# Designing a minibinder for a SPOR domain-containing protein

The target is a SPOR domain-containing protein from Helicobacter bizzozeronii.

Target sequence: VPTPIPQNPAPKALSAPSIPKGFYLQVGVFSKTPNPHFLEQIKQYPHQVQEINGQKRYLIGPYANREQADAQIAPITEHIGKPVHVEIK

Starting binder sequence: MKYNKENLILLKETEYKGYKIKIYYDKKKKSYVPKGDYDLNGQPQSLIMLIDIYNPKLLKKLKKLPKKEAYKEIEKYFKEFIDDYEEQLNQ

The two are predicted to dock like this:
């Protein structure tokens, strides 16, 4: 009986997939590893990390609409830092 | 309360550093919504400047101005916001 090969997705390190559409709060862009506190805090949120020009761009989201993202600005500012509101189309 | 897209009035459209800037006024909220459309690595995106959070001093100034004067101030500060954003992305 042939054993089905599990679809084990390859590590995503070699691909640069597009960011899902939605509203995001950009909380940092770093050329070096961010401090451990930042990394611990961002793990508490759904987020994307995008490589741009040798830097890592950290986006919290996606949110379905602008109002949902806006509602998160105050707690994210308190816990992580002041975000930039960005829509990915 | 439902979002109502018909409350937005476009006051100004211009371009700066490849960003298509659109400054809206929301009649229901009585607030300005400046938005800049751009492309980043082939993916369309928009910057949205929340004036009450990003520049509360600008918000106070805008309350004293008619809309035709207010959007000129918003355009000035949004261009500065774009400059800061680009500096962040290129560092």
């Amino acid at each position: 009986v042939p054993t089905p090969i599990p679809q084990n997705p390859a590590p995503k390190a070699l691909s640069a997939p597009s960011i899902p559409k939605g509203f995001y709060l950009q909380v940092g862009v770093f050329s070096k590893t961010p401090n451990p506190h930042f990394l611990e805090q961002i793990k508490q949120y759904p987020h994307q990390v995008q490589e741009i020009n040798g830097q890592k761009r950290y986006l919290i989201g996606p949110y379905a609409n602008r109002e949902q993202a806006d509602a998160q600005i105050a707690p994210i500012t308190e816990h992580i830092g002041k975000p930039v509101h960005v829509e990915i189309k | 309360m439902k979002y109502n897209k018909e409350n937005l009035i476009l006051l100004k459209e211009t371009e700066y550093k490849g960003y298509k800037i659109k400054i809206y006024y929301d009649k229901k909220k009585k607030s300005y919504v400046p938005k800049g459309d751009y492309d980043l690595n082939g993916q369309p995106q928009s910057l949205i400047m929340l004036i009450d959070i990003y520049n509360p001093k600008l918000l106070k100034k805008l309350k004293k101005l008619p809309k035709k004067e207010a959007y000129k101030e918003i355009e000035k500060y949004f261009k500065e916001f774009i400059d800061d954003y680009e500096e962040q992305l290129n560092q």

All structures and mutation effects here come from calculation, and none has been measured.

## The binder's second helix and nearby positions

Problem: The starting design is the first reference. How does it respond to p.Asn41Arg, in a loop, with p.Tyr85Ala, in helix 2?

Solution: Predicted binding is much weaker. Binder Asn41 only grazes the target, whereas Tyr85 hydrogen-bonds to target Arg57 and rests against Val84. The variant cannot be placed reliably. Losing the aromatic ring is a plausible cause, but neither mutation is isolated.

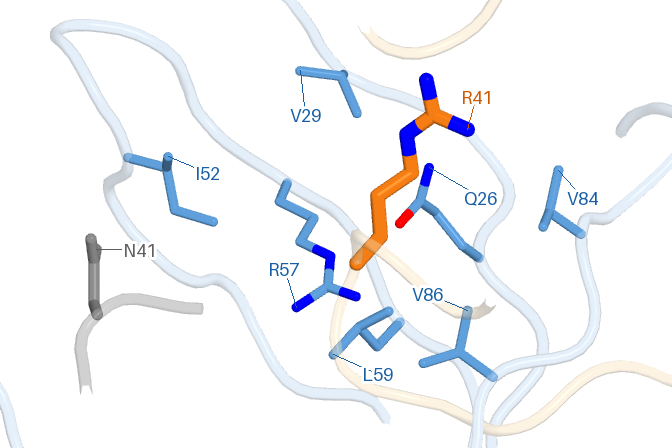
The p.Asn41Arg site overlaid on the reference pose, with the old side chain gray, the new one orange, and target residues including Ile52 and Arg57 blue. Throughout, dashed lines are the polar contacts of just the one model drawn; the text follows the consensus of the predictions, so the two can differ.

Problem: What follows from the loop mutations p.Asn41Met and p.Asp52Glu?

Solution: The pair comes out far behind in the prediction. Binder Asn41 brushes target Glu51 and Ile52, and binder Asp52 has no lasting partner. These sparse contacts do not explain why the variant lacks a dependable pose.

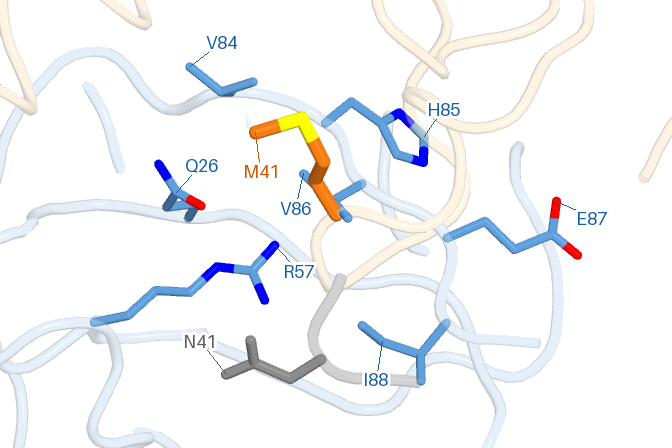
The p.Asn41Met site overlaid on the reference pose, with target Gln26, Arg57 and Val84 through Ile88.

Problem: How does p.Tyr38Arg, in strand 3, fare with p.Tyr85Asp?

Solution: The calculation strongly disfavors them. Binder Tyr38 lightly touches target Arg57 and Val86, and the variant has no trustworthy placement. Both replacements of binder Tyr85 accompany large losses, suggesting that its ring matters, although each comes with another mutation.

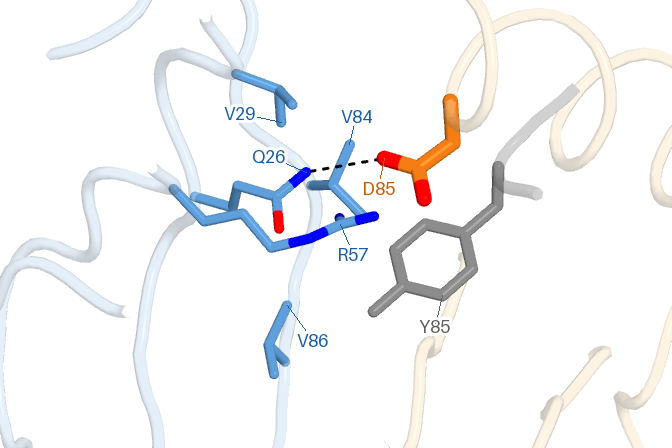
The p.Tyr85Asp site with target residues including Arg57 and Val84.

Problem: What happens with p.Lys29Tyr, in a loop, and p.Gln88Glu, in helix 2?

Solution: This variant is predicted to bind better and becomes the reference. Binder Lys29 forms a salt bridge with target Glu67 but lies near the positive Arg66, while Tyr29 has no steady partner here. Binder Glu88 stays against target Val29 but lacks glutamine's hydrogen bond to Gln26. Relief of charge repulsion may outweigh the lost bonds, though the credit cannot be divided.

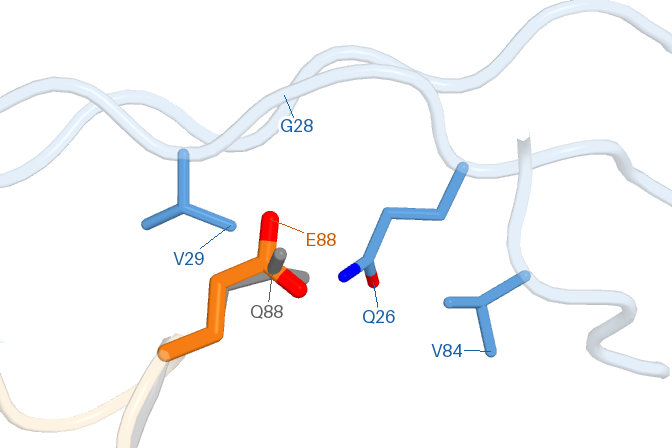
The p.Gln88Glu site with target Gln26, Gly28, Val29 and Val84.

## The binder strands facing the target's C-terminal end

Problem: What does p.Asp37Tyr do in strand 3?

Solution: It is expected to hurt greatly. Binder Asp37 makes a salt bridge with target Lys89, which neutral tyrosine cannot reproduce. No reliable complex emerges, perhaps because of both lost charge and added bulk.

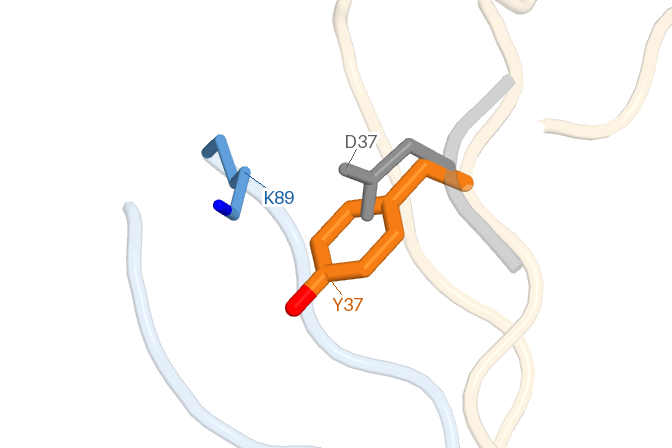
The p.Asp37Tyr site with target Lys89.

Problem: How does p.Lys35Ser, on the same strand, compare?

Solution: It comes out ahead in the prediction and is carried forward. Serine gives up binder Lys35's salt bridge to target Glu87. Elsewhere, binder Asp26 and Lys28 gain bridges to target Arg66 and Glu67, respectively, and binder Tyr54 trades a hydrogen bond to the target's Pro83 backbone for one to His85. The benefit may therefore be indirect.

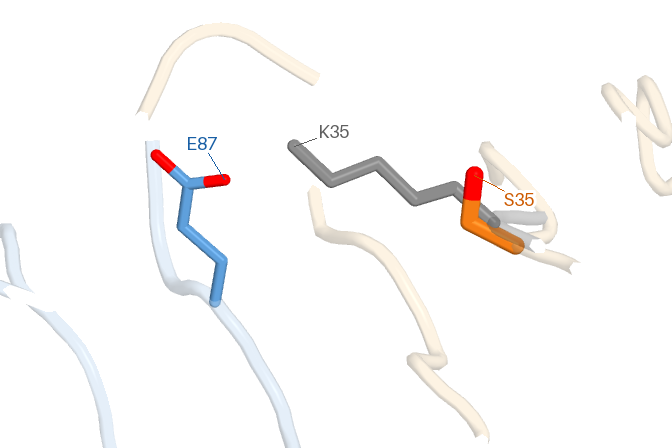
The p.Lys35Ser site with target Glu87.

Problem: What if p.Asp37Tyr now accompanies p.Gln43Phe, in strand 4?

Solution: The design is predicted to bind far worse. Binder Tyr37 leans on target Lys89 without a salt bridge. Binder Gln43 hydrogen-bonds to the target's Ile19 backbone and touches Ile88, whereas phenylalanine meets Ala16 and Pro17. Binder Gln45 also switches from target Arg57 to Gln50. The new nonpolar contacts seem a poor exchange for the polar ones.

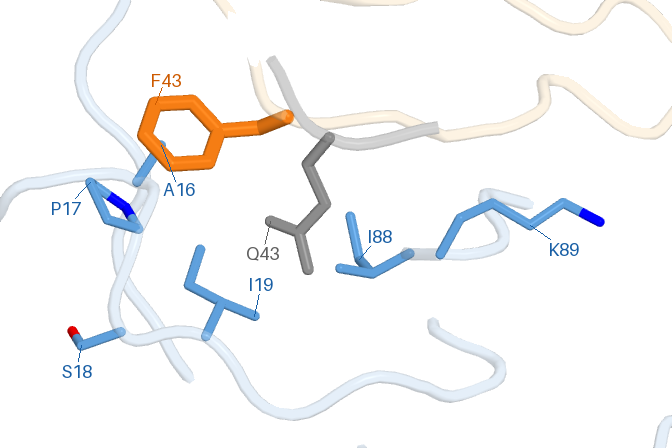
The p.Gln43Phe site with target residues including Ala16, Pro17, Ile19 and Ile88.

## The patch around the target's helix

Problem: How do the loop mutations p.Leu50Phe and p.Ile53Ala perform?

Solution: Predicted binding is far weaker. Phenylalanine keeps binder Leu50's contacts with target Arg66 and His85 and adds Phe23, but alanine scarcely reaches target Ile73, where binder Ile53 rests. The binder moves, and its Asp26 and Asp37 lose their salt bridges. Redistributing bulk along this loop may spoil the wider fit.

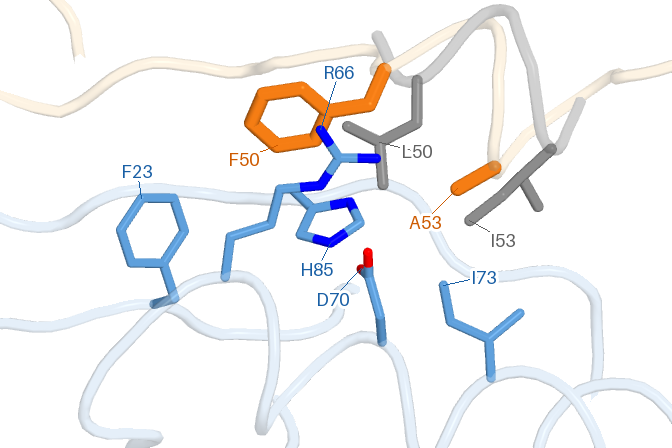
The p.Leu50Phe and p.Ile53Ala sites with target Phe23, Arg66, Asp70, Ile73 and His85.

Problem: What results from p.Tyr29Arg with p.Ile48Tyr, in strand 4?

Solution: The pair is heavily disfavored by the calculation. Binder Tyr29 lies against target Arg66 in this reference, while arginine only skims Asp70. Binder Tyr48 retains the backbone hydrogen bond to target His85 but leaves Phe23 for Arg66 and His85. Isoleucine may suit that nonpolar spot better, though the added positive charge could also contribute.

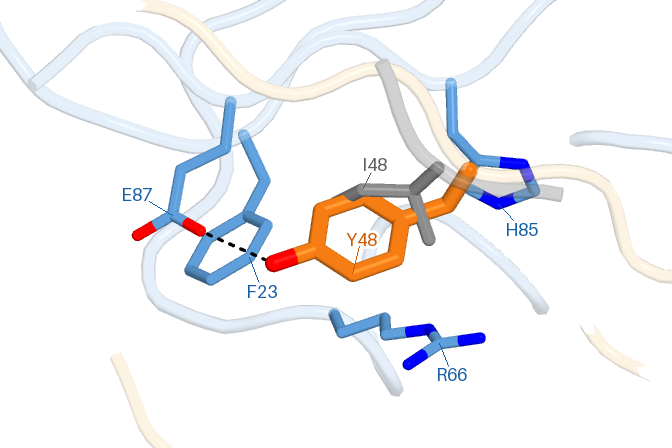
The p.Ile48Tyr site with target Phe23, Arg66, His85 and Glu87.

## The periphery and the contacts around target Lys89

Problem: What is the effect of p.Lys63Ser, in helix 1?

Solution: It comes out behind in the prediction. Neither side chain contacts the target consistently. Binder Tyr54 loses its hold on target His85, but local contacts do not explain why.

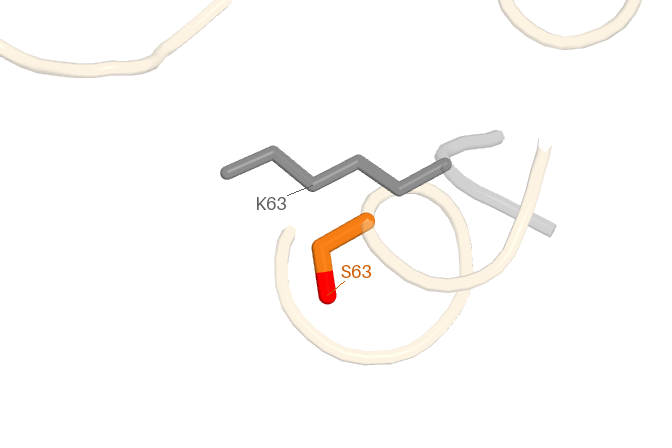
The p.Lys63Ser site, with no target residue near enough to draw.

Problem: How does p.Pro44Thr, in strand 4, fare with p.Gln91Ser, at the binder's C-terminus?

Solution: Together they are expected to hurt considerably. Threonine preserves proline's backbone hydrogen bond and packing with target Lys89, but serine loses glutamine's bond to the target's Val29 backbone. Binder Glu88 also leaves Val29, and binder Gln45 loses its bond to target Arg57. Serine's shorter reach may matter, as may losing proline's rigidity.

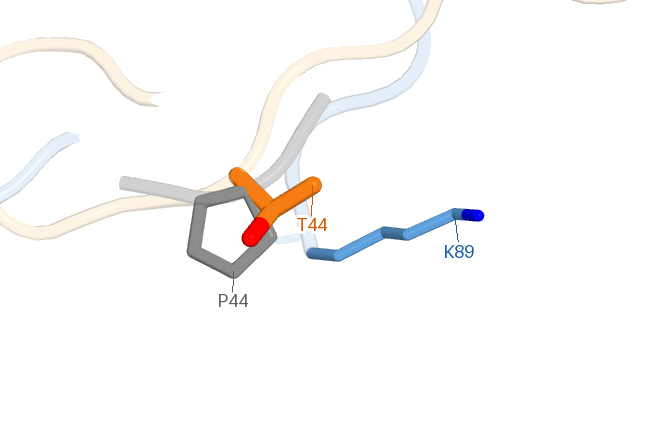
The p.Pro44Thr site with target Lys89.

Problem: What does p.Asp37Ala do on its own?

Solution: Predicted binding is weaker. The salt bridge to target Lys89 disappears with no other contact changing, which supports a role for the negative charge. Alanine costs less than tyrosine does in the earlier step, possibly because it adds no bulk.

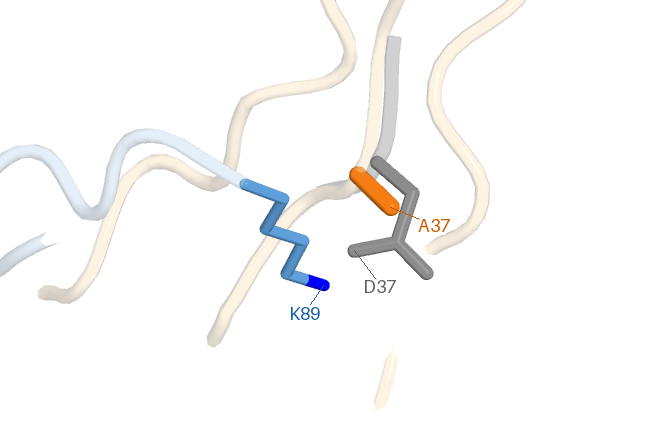
The p.Asp37Ala site with target Lys89.

Problem: What follows from p.Asp26Arg, in strand 2, and p.Ser46Ala, in strand 4?

Solution: The variant falls far behind in the prediction. Charge reversal removes binder Asp26's bridge to target Arg66. Binder Ser46 hydrogen-bonds to target Lys89 and pairs with the Glu87 backbone, but alanine does neither as the binder shifts. Since alanine can still form backbone bonds, that loss probably reflects the overall movement.

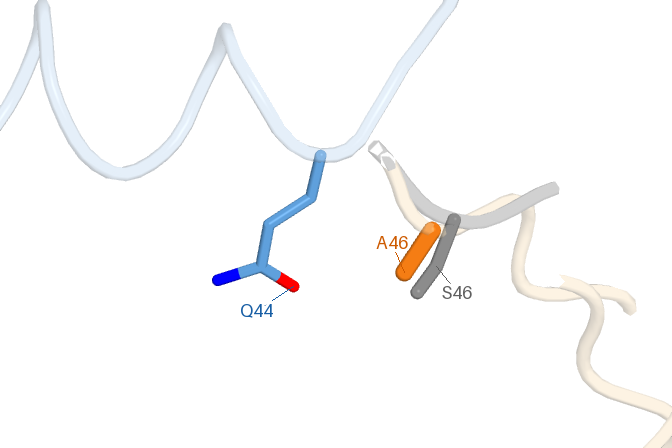
The p.Ser46Ala site with target Gln44, the reference binder overlaid on the new pose.

## The binder's fourth strand and the loop beyond it

Problem: How does the loop mutation p.Tyr54Met compare with the reference?

Solution: It is predicted to bind worse. Binder Tyr54 lies against target Lys82, Pro83 and His85 and hydrogen-bonds to the histidine. Methionine touches only target Ile73 and Lys82, suggesting that a flexible nonpolar chain cannot replace the ring and hydroxyl.

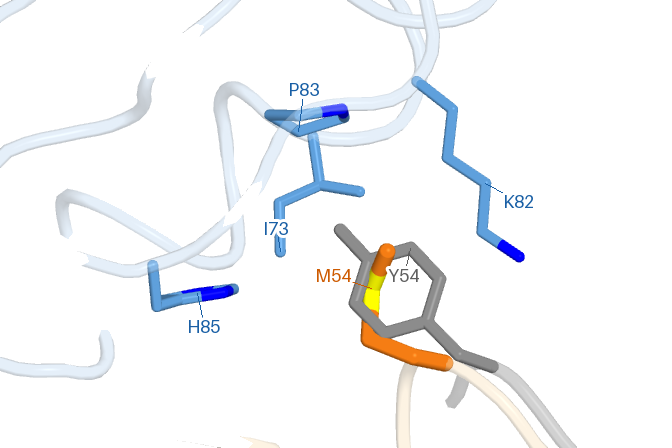
The p.Tyr54Met site with target Ile73, Lys82, Pro83 and His85.

Problem: What happens with p.Ile48Lys?

Solution: The calculation disfavors it sharply. Binder Ile48 sits against target Phe23 and pairs with the His85 backbone, while the variant cannot be positioned with confidence. A positive charge is probably unwelcome at this nonpolar site near target Arg66.

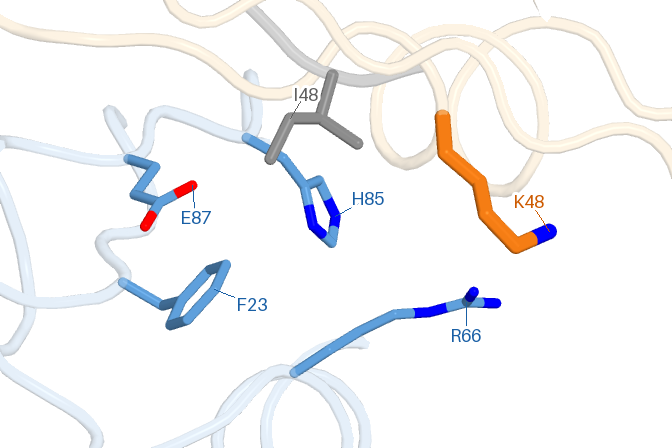
The p.Ile48Lys site overlaid on the reference pose, with target Phe23, Arg66, His85 and Glu87.

Problem: How do p.Ser46Tyr and p.Glu88Tyr perform together?

Solution: Predicted binding is much weaker. Large rings replace binder Ser46, beside target Glu87 and Lys89, and binder Glu88, against target Val29. Crowding at either site is possible, but there is no dependable structure to show it.

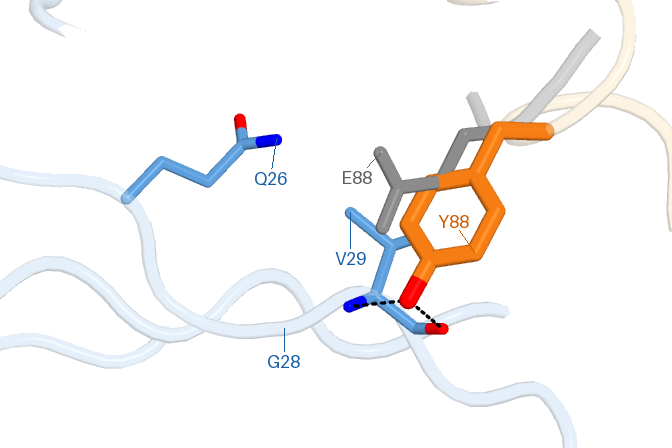
The p.Glu88Tyr site with target Gln26, Gly28 and Val29.

Problem: What results from p.Ser46Arg with p.Leu50Pro?

Solution: The pair is favored by the calculation and joins the reference. Binder Arg46 keeps the backbone bond to target Glu87 and adds a salt bridge to it, while lying against Lys89 despite their like charges. Proline makes only faint contact where leucine rested on target Arg66 and His85, but binder Ile48 now reaches Arg66. Binder Tyr54 exchanges its earlier His85 contacts for hydrogen bonds to the backbone of target Pro83 and His85, and binder Lys28 loses its bridge. Both the new charge pair and a resettled loop may help.

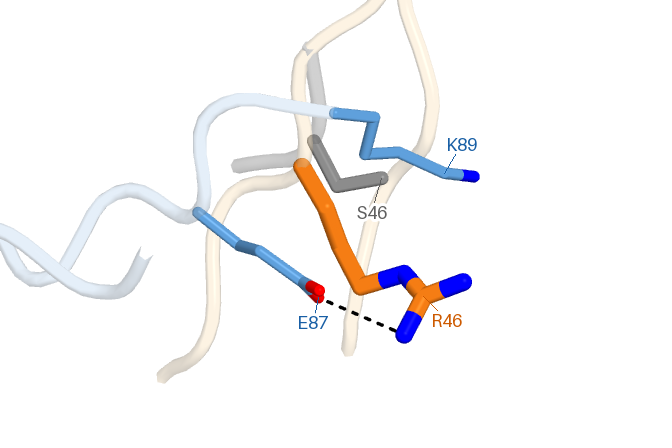
The p.Ser46Arg site with target Glu87 and Lys89.

Problem: What is the effect of p.Gln45Asp, in strand 4, with p.Ile53Val?

Solution: This design is predicted to bind far worse. Aspartate turns binder Gln45's hydrogen bond with target Arg57 into a salt bridge but loses contact with Ile88. Valine keeps target Ile73 but no longer reaches Asp70. The binder shifts, and its Gln43 releases the target's Ile19 backbone. The new charge pair apparently cannot compensate for shorter side chains.

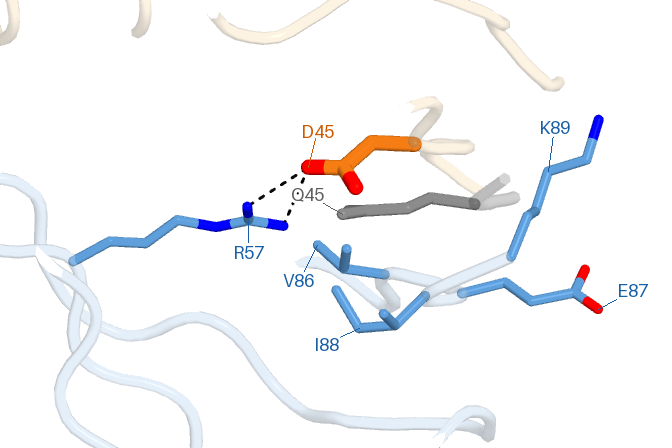
The p.Gln45Asp site with target Arg57 and Val86 through Lys89.

## What the target wants from a binder

The best design carries p.Lys29Tyr, p.Lys35Ser, p.Ser46Arg, p.Leu50Pro and p.Gln88Glu. Its interface is modelled with confidence, and it is predicted to bind far better than the start.

Final binder sequence: MKYNKENLILLKETEYKGYKIKIYYDKKYKSYVPSGDYDLNGQPQRLIMPIDIYNPKLLKKLKKLPKKEAYKEIEKYFKEFIDDYEEELNQ

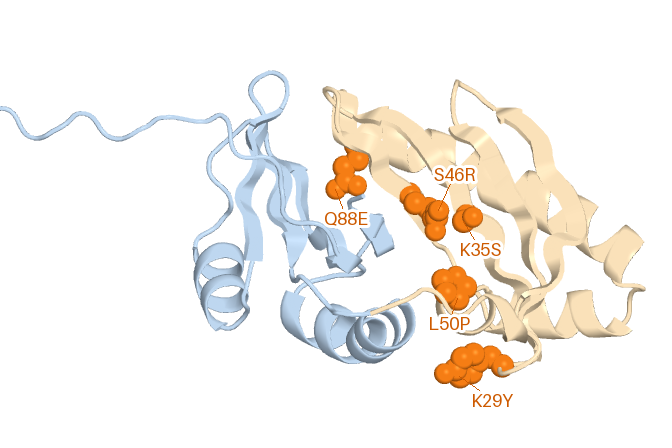
The whole final complex, with the target pale blue, the binder pale orange and side chains that differ from the start as orange spheres.

The predictions favor a binder strand whose positions 44, 46 and 48 pair with the backbone of target Lys89, Glu87 and His85. Single mutations give the clearest side-chain preferences: acidic Asp37 for target Lys89, nonpolar Ile48 for target Phe23, and aromatic, hydrogen-bonding Tyr54 near target Pro83 and His85. Serine is also favored over lysine at binder position 35.

Paired mutations suggest, less certainly, keeping binder Asp26 opposite target Arg66 and binder Arg46 opposite target Glu87, the latter alongside Pro50. They also point to the binder's long polar Gln43 and Gln45, its Ile53 against target Ile73, and its Tyr85 against target Arg57 and Val84.

The calculations discourage removing the charge at binder position 37 or adding a positive one at 48. Combinations that shorten 53 or 85, or put aromatic rings at 43, 46, 48 or 50, also fare poorly. A salt bridge appears to be favored only when the surrounding fit survives.